Target, a LytTR family transcriptional regulator (possibly one domain of it): MNDIIILSKSGRFISVKTINGEYILSDPLYQVEQKLNPTWFVKISQSEIVNLKYVKKWSFEGGGTIKIELINGIKSYTSRRYTKAIREILKGGKPLK

Starting binder, a nanobody: EVQLVESGGGLVQPGGSLRLSCAASGYSISDYPMGWYRQAPGKGREFVAAILFADITRYADSVKGRFTISRDNSKNTVYLQMNSLRAEDTAVYYCAADLYTGIDGLYWGQGTQVTVSS

Predicted structure:
């Protein structure tokens, strides 16, 4: 759990990228989400869950979404539905642009 | 060698305040997530607060609005400002570092006792 960086839904499966490698889960994303610690894991779209511990930097995008850059170099974006919640979590931090 | 040394604990009345400090050595606190955990007698360690990259902060629901985590990178020190203390906040408070070692454990300090009692 602590080494998970990002979970992404890809078709019928979930891609789990960790510090030590990549794994595939066949469970639905909502079931996996229920098992994750919400202190660290936050949903940024219908298809992606990010571990806040591994967010290296973030910035606002045109159109009001948020770009999130992870320590492994992966870049992901909030969807419009999730952007307000993520903005509240990032409140007090400094965006990099 | 990594060391985390907590200080600032003590005896305080309900409604009072304390500020805990965690002086880190052997690494830069700006490079890793830092946090505070606590353990009451007969209970497991529970999460209290964390400060992450870009000063993103997280809090346990039980302390949100009363506790504030911060850091001073120039002093390599993390702080926990605890306000409006309650009896249920009585615990040993531990500073912790997540050094991304790929193991389940956090690196821990030795702890500082906080006692909230009339």
């Amino acid at each position: 759990m602590n080494d998970i960086i990002i979970l992404s839904k890809s078709g019928r499966f979930i891609s789990v990228k960790t510090i030590n490698g990549e794994y595939i889960l066949s469970d639905p994303l909502y079931q996996v989400e229920q098992k994750l610690n919400p202190t660290w894991f936050v949903k940024i779209s219908q298809s992606e869950i990010v571990n806040l511990k591994y967010v290296k930097k973030w910035s606002f995008e045109g159109g009001g979404t948020i770009k999130i850059e992870l320590i492994n170099g992966i870049k992901s974006y909030t969807s419009r539905r999730y952007t307000k919640a993520i903005r509240e979590i990032l409140k007090g931090g400094k965006p990099l642009k | 060698e990594v060391q985390l040394v907590e200080s600032g604990g003590g005896l305080v009345q309900p409604g009072g305040s304390l500020r805990l400090s965690c002086a880190a050595s052997g690494y830069s606190i700006s490079d890793y997530p830092m946090g505070w955990y606590r353990q009451a007698p007969g209970k497991g360690r529970e999460f209290v607060a964390a400060i992450l990259f870009a000063d993103i902060t997280r809090y346990a629901d039980s302390v949100k609005g009363r506790f504030t985590i911060s850091r001073d990178n120039s002093k390599n020190t993390v702080y926990l400002q605890m306000n409006s203390l309650r009896a249920e906040d009585t615990a040993v408070y531990y500073c912790a570092a997540d050094l991304y070692t790929g193991i389940d454990g956090l690196y821990w300090g030795q702890g500082t006792q906080v006692t909230v009692s009339s």

The site combines exposed hydrophobic side chains with a lysine and accessible backbone. Binder Phe47, Ala50 and Leu52 surround target Trp40, while binder Arg58 hydrogen-bonds to the backbone of target Pro38 and Thr39. Target Lys53 forms a salt bridge with binder Asp98, and binder Phe53 and Tyr100 both reach target Ile71. Numbering is sequential along each chain and follows no antibody scheme. All structures and binding effects here are computed, not measured.

Swapping binder Thr57 to Phe and Arg58 to Ser sends computed binding sharply down, and the complex cannot be modelled reliably. Serine is too short to replace the arginine's hydrogen bonds to target Pro38 and Thr39. That loss is a plausible cause, although the added bulk near target Ile89 may contribute.

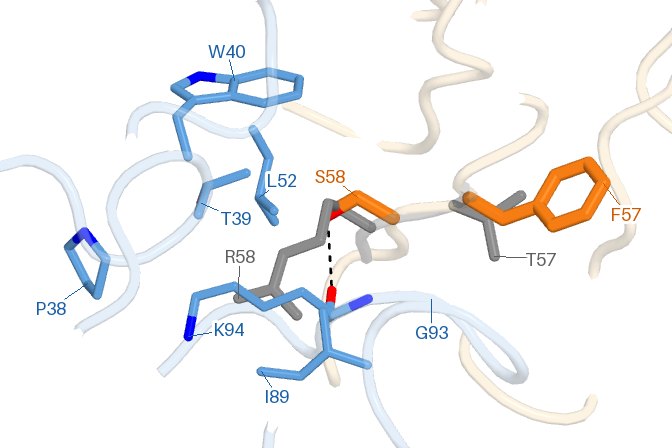
Binder Arg58 to Ser and Thr57 to Phe near target Pro38, Thr39 and Ile89, with old side chains gray, new ones orange and target residues blue. These views use one predicted model apiece and draw its polar contacts as dashes; some don't hold up in repeat predictions, and the text doesn't count them.

With Ala50 to Gly and Tyr100 to His, the binder underperforms in silico. Removing the alanine methyl leaves little contact with target Trp40. The histidine stays against target Ile19 and Tyr54 and hydrogen-bonds to the latter, but gives up target Ile71 and the bond to the Lys53 backbone. Either swap could be responsible.

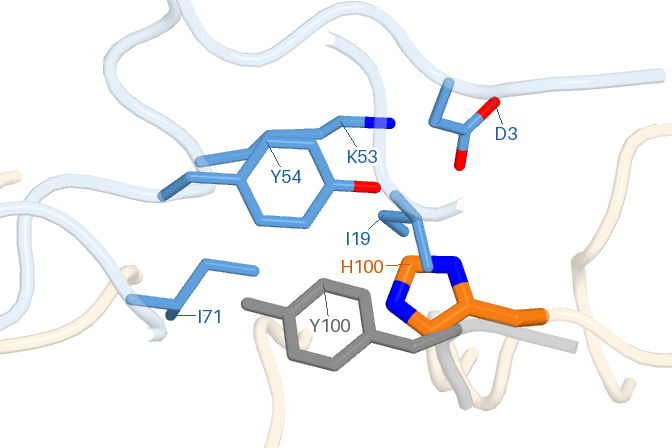
Binder Tyr100 to His beside target Ile19, Lys53, Tyr54 and Ile71.

Leu52 to Ile together with Leu106 to Tyr is predicted to be very damaging. The isoleucine keeps target Trp40 and Leu52 but loses Lys53, which gains a hydrogen bond from binder Tyr106. These modest changes do not explain so large a drop.

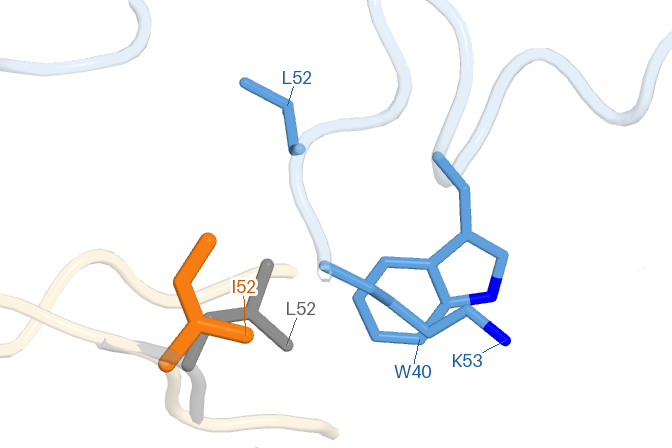
Binder Leu52 to Ile beside target Trp40, Leu52 and Lys53.

The pairing of Tyr100 to Lys and Asp104 to Lys is predicted to be tolerated, with essentially no change, and is not kept. Binder Lys100 only grazes target Tyr54, binder Lys104 loses a faint contact with target Asn2, and binder Phe53 leaves target Ile71. The tyrosine's extensive contacts therefore appear dispensable.

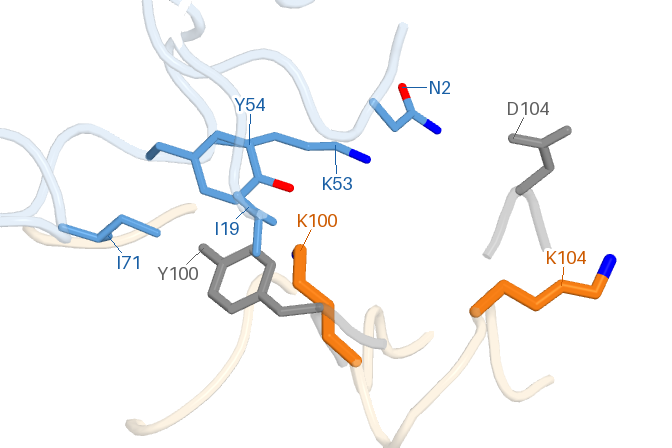
Binder Tyr100 to Lys and Asp104 to Lys near target Asn2, Ile19, Tyr54 and Ile71.

For Asp98 to Gly with Tyr100 to Arg, the predicted effect is strongly negative, and no dependable binding arrangement emerges. Since position 100 has just accepted a positive charge, suspicion falls mainly on losing the salt bridge from binder Asp98 to target Lys53.

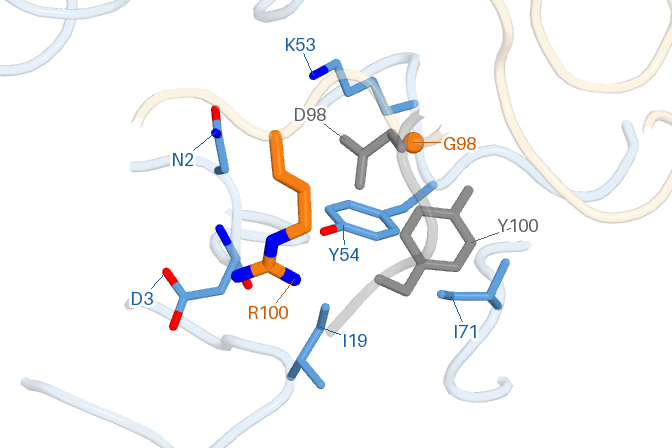
Binder Tyr100 to Arg and Asp98 to Gly, laid onto the earlier design's pose near target Lys53, Tyr54 and Ile71.

Combining Phe53 to Leu with Tyr100 to His is predicted to boost binding, and this variant becomes the working design. Where the phenylalanine lay against target Val55, Lys56 and Ile71, the leucine only brushes Lys53, Val55 and Ile71. Binder His100 makes no lasting contact. The contacts do not explain the gain, though a smaller residue 53 may let the CDR2 loop settle more easily.

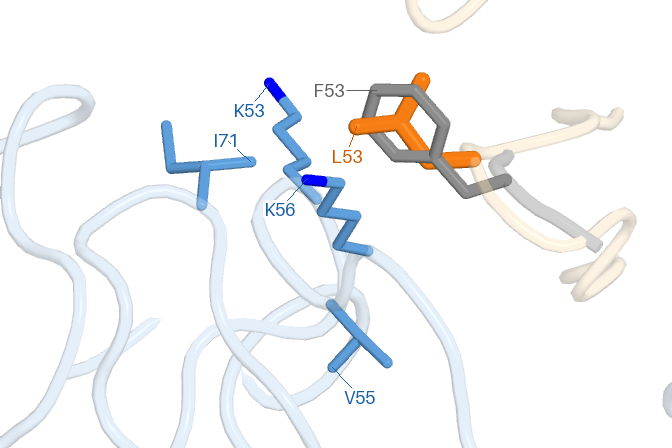
Binder Phe53 to Leu beside target Lys53, Val55, Lys56 and Ile71.

Computed binding goes up with Leu52 to Ser and Asp55 to Glu, and both swaps are carried forward. The serine retains target Trp40 but releases target Leu52 and Lys53. The glutamate, longer than the aspartate that skimmed target Gly93, lies along target Lys94, whose charge suits it. Binder Ala54 now meets target Trp58 and forms a backbone-to-backbone hydrogen bond with Lys94. Binder Ile56 gains target Leu52, while binder Phe47 loses Trp40. The swaps seem to reseat CDR2, although their shares cannot be separated.

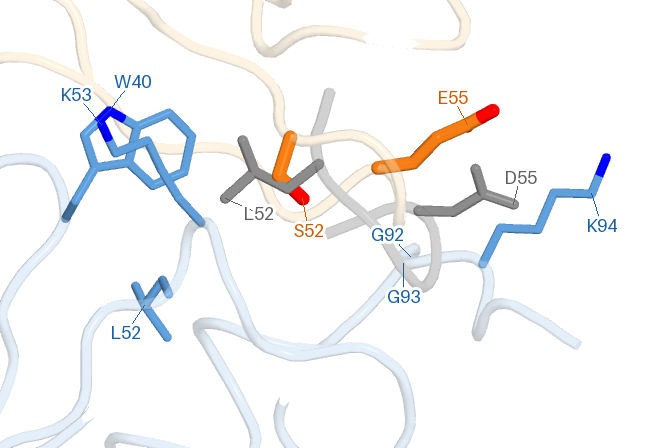
Binder Leu52 to Ser and Asp55 to Glu near target Trp40, Leu52, Lys53 and Lys94.

Introducing Ser52 to Pro and Ala54 to Pro is predicted to diminish binding greatly, leaving the binder's placement uncertain. In the working design, Ala54 rests against target Trp58 and Leu96 and bonds to the Lys94 backbone. Proline lacks an amide hydrogen and restricts the chain, so this pair may prevent the loop from taking that shape.

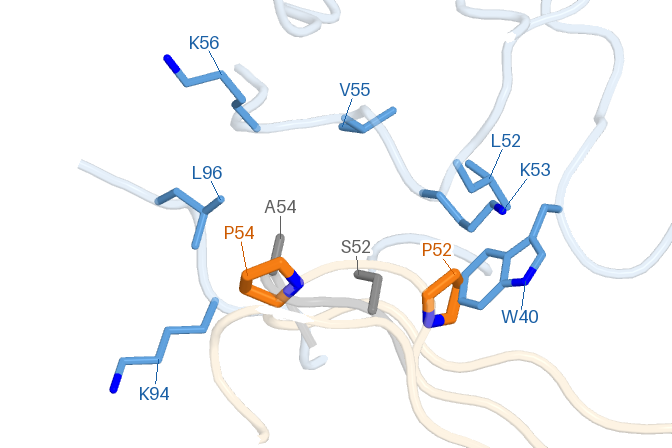
Binder Ala54 to Pro and Ser52 to Pro, laid onto the earlier design's pose near target Trp40, Lys94 and Leu96.

A variant carrying Leu53 to Pro and Arg58 to Tyr underperforms badly in silico and yields no trustworthy complex. The leucine has only marginal contact with target Leu96. The arginine, besides its backbone bonds, lies against target Thr39, Trp40, Leu52 and Ile89. A rigid ring is unlikely to reproduce that network, and the proline may also distort the loop.

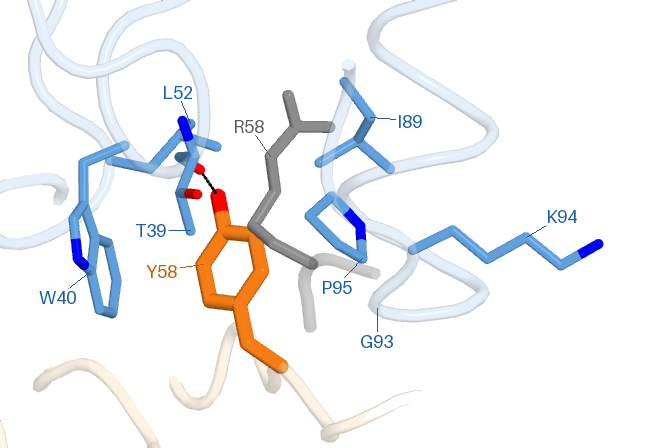
Binder Arg58 to Tyr near target Thr39, Trp40, Leu52 and Ile89.

When Leu53 returns to Phe and Asp98 changes to Tyr, computed binding goes far down. The tyrosine reaches target Trp40 but forfeits the salt bridge to Lys53. The phenylalanine makes only glancing contacts with target Lys53, Tyr54, Val55 and Ile71, and binder Ala54 loses both target Trp58 and its bond to Lys94. The added aromatic contact apparently cannot offset these losses.

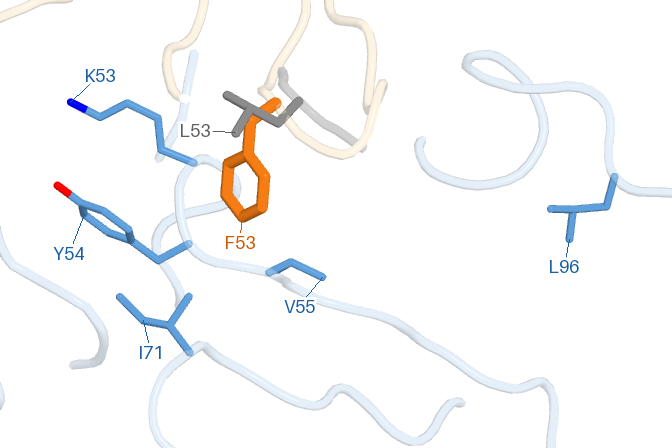
Binder Leu53 to Phe near target Lys53, Tyr54, Val55, Ile71 and Leu96.

The predicted effect of Ala54 to Val with Thr57 to Pro is negative. Valine preserves the alanine's contacts, and proline remains at the margin, near target Ile89 and Gly92. However, binder Ile56 loses target Leu52, suggesting that the branched side chain or the stiffer backbone shifts the loop.

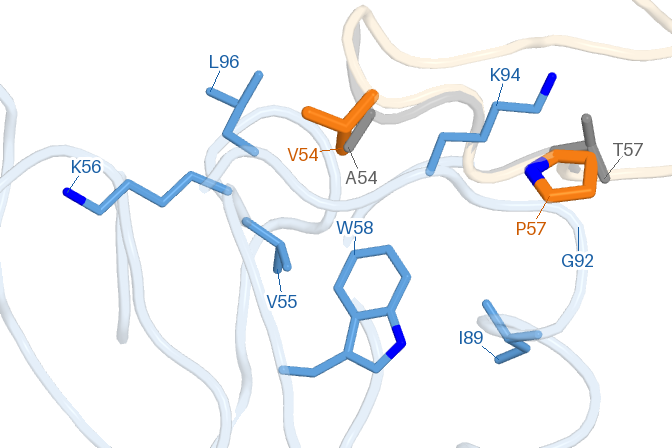
Binder Ala54 to Val and Thr57 to Pro near target Trp58, Ile89, Lys94 and Leu96.

Ala54 to Trp plus Arg58 to Phe is predicted to be severely damaging, and the model finds no convincing fit. The phenylalanine side chain cannot hydrogen-bond to target Pro38 or Thr39, and tryptophan may be too large for the space beside target Trp58 and Leu96.

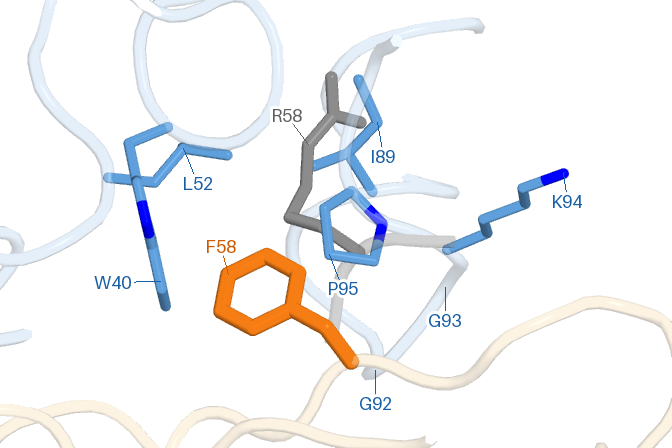
Binder Arg58 to Phe near target Trp40, Leu52 and Ile89.

Computed binding goes steeply down for Ala54 to Gly with Ile56 to Phe, again without a reliable complex. Binder Ile56 normally sits in a hydrophobic patch formed by target Leu52, Val55, Trp58 and Leu90. A phenyl ring may overfill it, while glycine removes the neighbouring methyl and loosens the backbone.

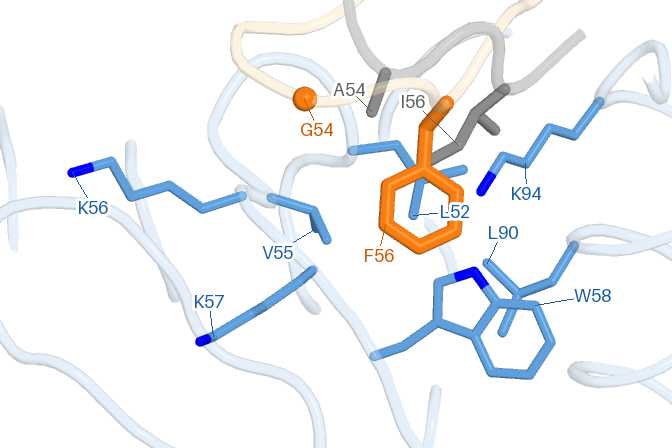
Binder Ile56 to Phe and Ala54 to Gly near target Leu52, Val55, Trp58 and Leu90.

Pairing Ala54 to Gly with Glu55 to Asp is predicted to diminish binding substantially. The glycine bonds to the backbone of target Val55 instead of Lys94 and leaves Trp58 and Leu96, while the shorter acid makes no persistent contact. Binder Ile56 loses target Leu52 and Trp58, and binder Arg58 loses its bond to Pro38. New contacts from binder Ser52 to target Lys53 and binder His100 to target Tyr54 do not compensate for what looks like a displaced loop.

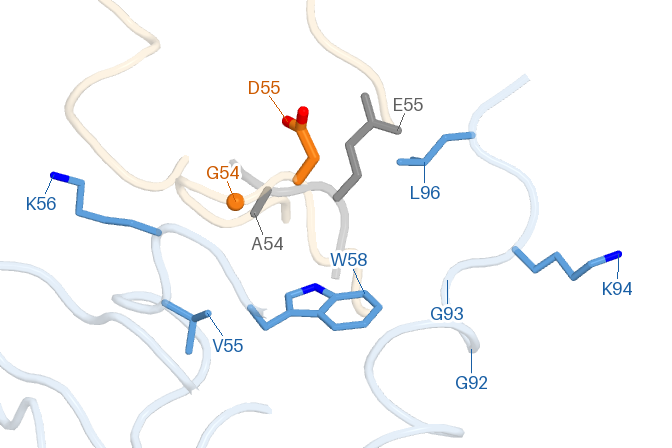
Binder Ala54 to Gly and Glu55 to Asp near target Val55, Trp58, Lys94 and Leu96.

With Ser52 to Asn and Arg58 to Lys, the binder underperforms by a wide margin in silico. The asparagine adds hydrogen bonds to the backbone of target Leu52, Lys53 and Val55. The lysine keeps target Thr39 and Trp40 but loses Pro38, Leu52 and Ile89. Binder residues 53, 54 and 100 pick up other contacts, yet binder Ala54 and Ile56 both leave target Trp58. Extra hydrogen bonds seem a poor exchange for that hydrophobic fit.

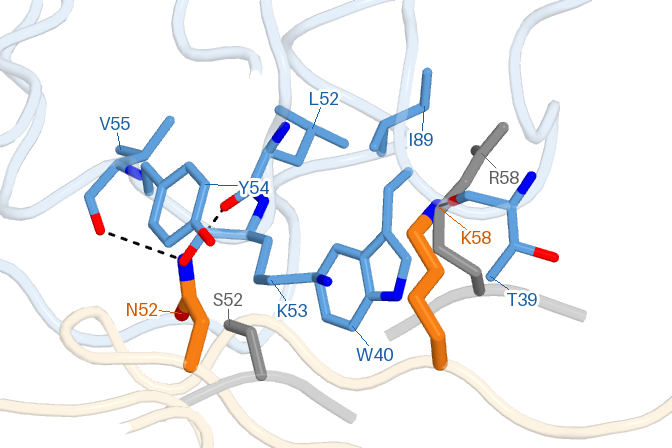
Binder Arg58 to Lys and Ser52 to Asn near target Thr39, Trp40, Leu52, Lys53 and Val55.

Swapping Ala50 to Arg and Ser52 to Asp has a strongly negative predicted effect, with no well-defined complex. Both original side chains are small and lie against target Trp40, where charged groups would probably be crowded and partly cut off from water.

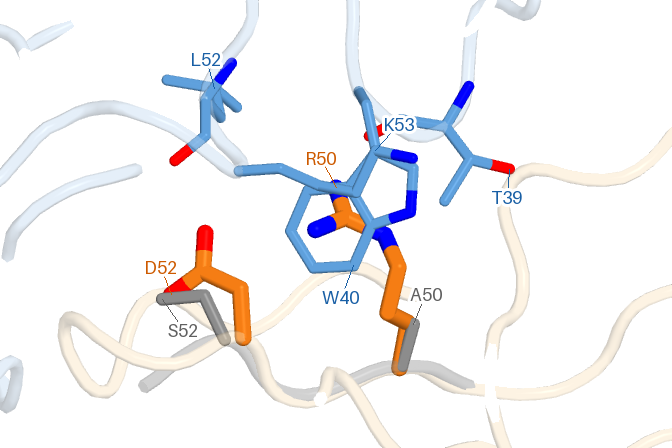
Binder Ala50 to Arg and Ser52 to Asp, laid onto the earlier design's pose near target Trp40, Leu52 and Lys53.

Leu53 to Ala with Thr57 to Lys is predicted to be advantageous, and the variant becomes the working design. Alanine, like leucine, only grazes target Leu96, and lysine drops the threonine's faint contact with target Ile89. The contacts offer no explanation, though the result fits the idea that position 53 needs little bulk.

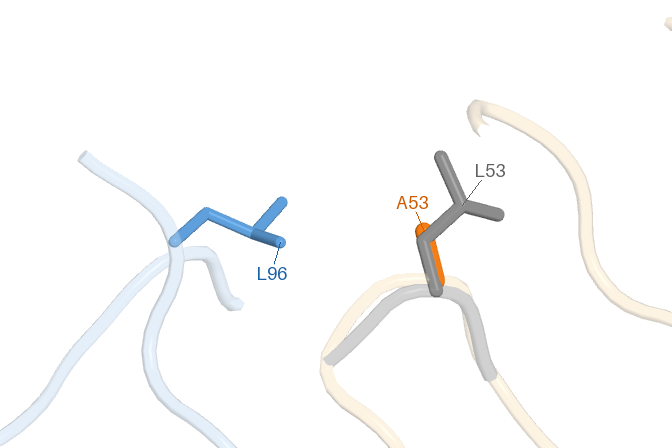
Binder Leu53 to Ala beside target Leu96.

For Ser52 to Gly with Ala54 to Ser, computed binding goes down markedly, and the working design stands. Glycine nearly loses target Trp40. Binder Ser54 keeps target Trp58 and the Lys94 backbone bond, but trades Leu96 for a hydrogen bond to the Val55 backbone. Reduced hydrophobic contact and a floppier loop are possible causes.

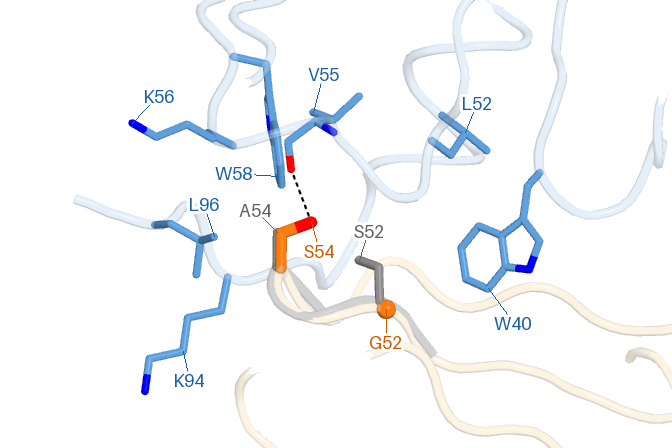
Binder Ala54 to Ser and Ser52 to Gly near target Trp40, Val55, Trp58, Lys94 and Leu96.

The best design overall carries Leu52 to Ser, Phe53 to Ala, Asp55 to Glu, Thr57 to Lys and Tyr100 to His. It far outperforms the starting binder in silico, and its interface is predicted with confidence.

Final binder: EVQLVESGGGLVQPGGSLRLSCAASGYSISDYPMGWYRQAPGKGREFVAAISAAEIKRYADSVKGRFTISRDNSKNTVYLQMNSLRAEDTAVYYCAADLHTGIDGLYWGQGTQVTVSS

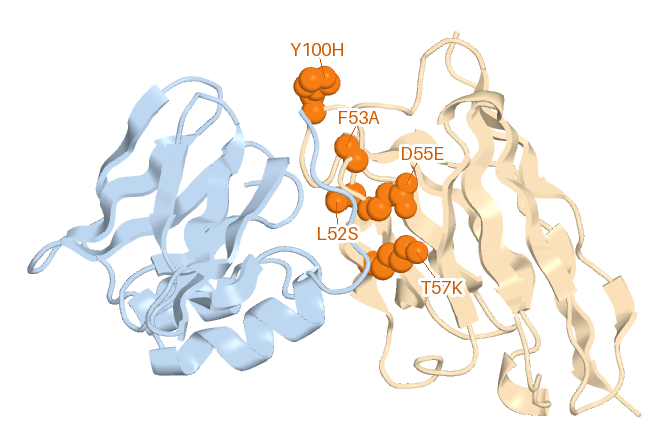
The whole final complex, with the target pale blue, the binder pale orange and side chains that differ from the start as orange spheres.

Because swaps came in pairs, preferences at single positions remain inferences. The predictions favor an interface carried mainly by a compact CDR2. Binder Ala50 and Ser52 offer small, uncharged side chains to target Trp40, supported by binder Pro33 and, at target Thr39, by binder Phe47. Binder Ala54 fits against target Trp58 and Leu96 while bonding to the Lys94 backbone, binder Glu55 has the length to reach Lys94, and binder Ile56 supplies aliphatic bulk to the patch of target Leu52, Val55, Trp58 and Leu90. Two polar anchors complete the interface: binder Arg58 for the backbone of target Pro38 and Thr39, and binder Asp98 for target Lys53.

Binder position 53 is best kept small, while positions 57 and 100 can be polar and need no steady contact. The predictions disfavor replacing either anchor, putting proline or glycine into this stretch of CDR2, crowding target Trp40 with charge, and placing aromatic rings at binder positions 54 or 56. Above all, they favor preserving the loop's fit against target Trp58 and Lys94 over adding hydrogen bonds elsewhere.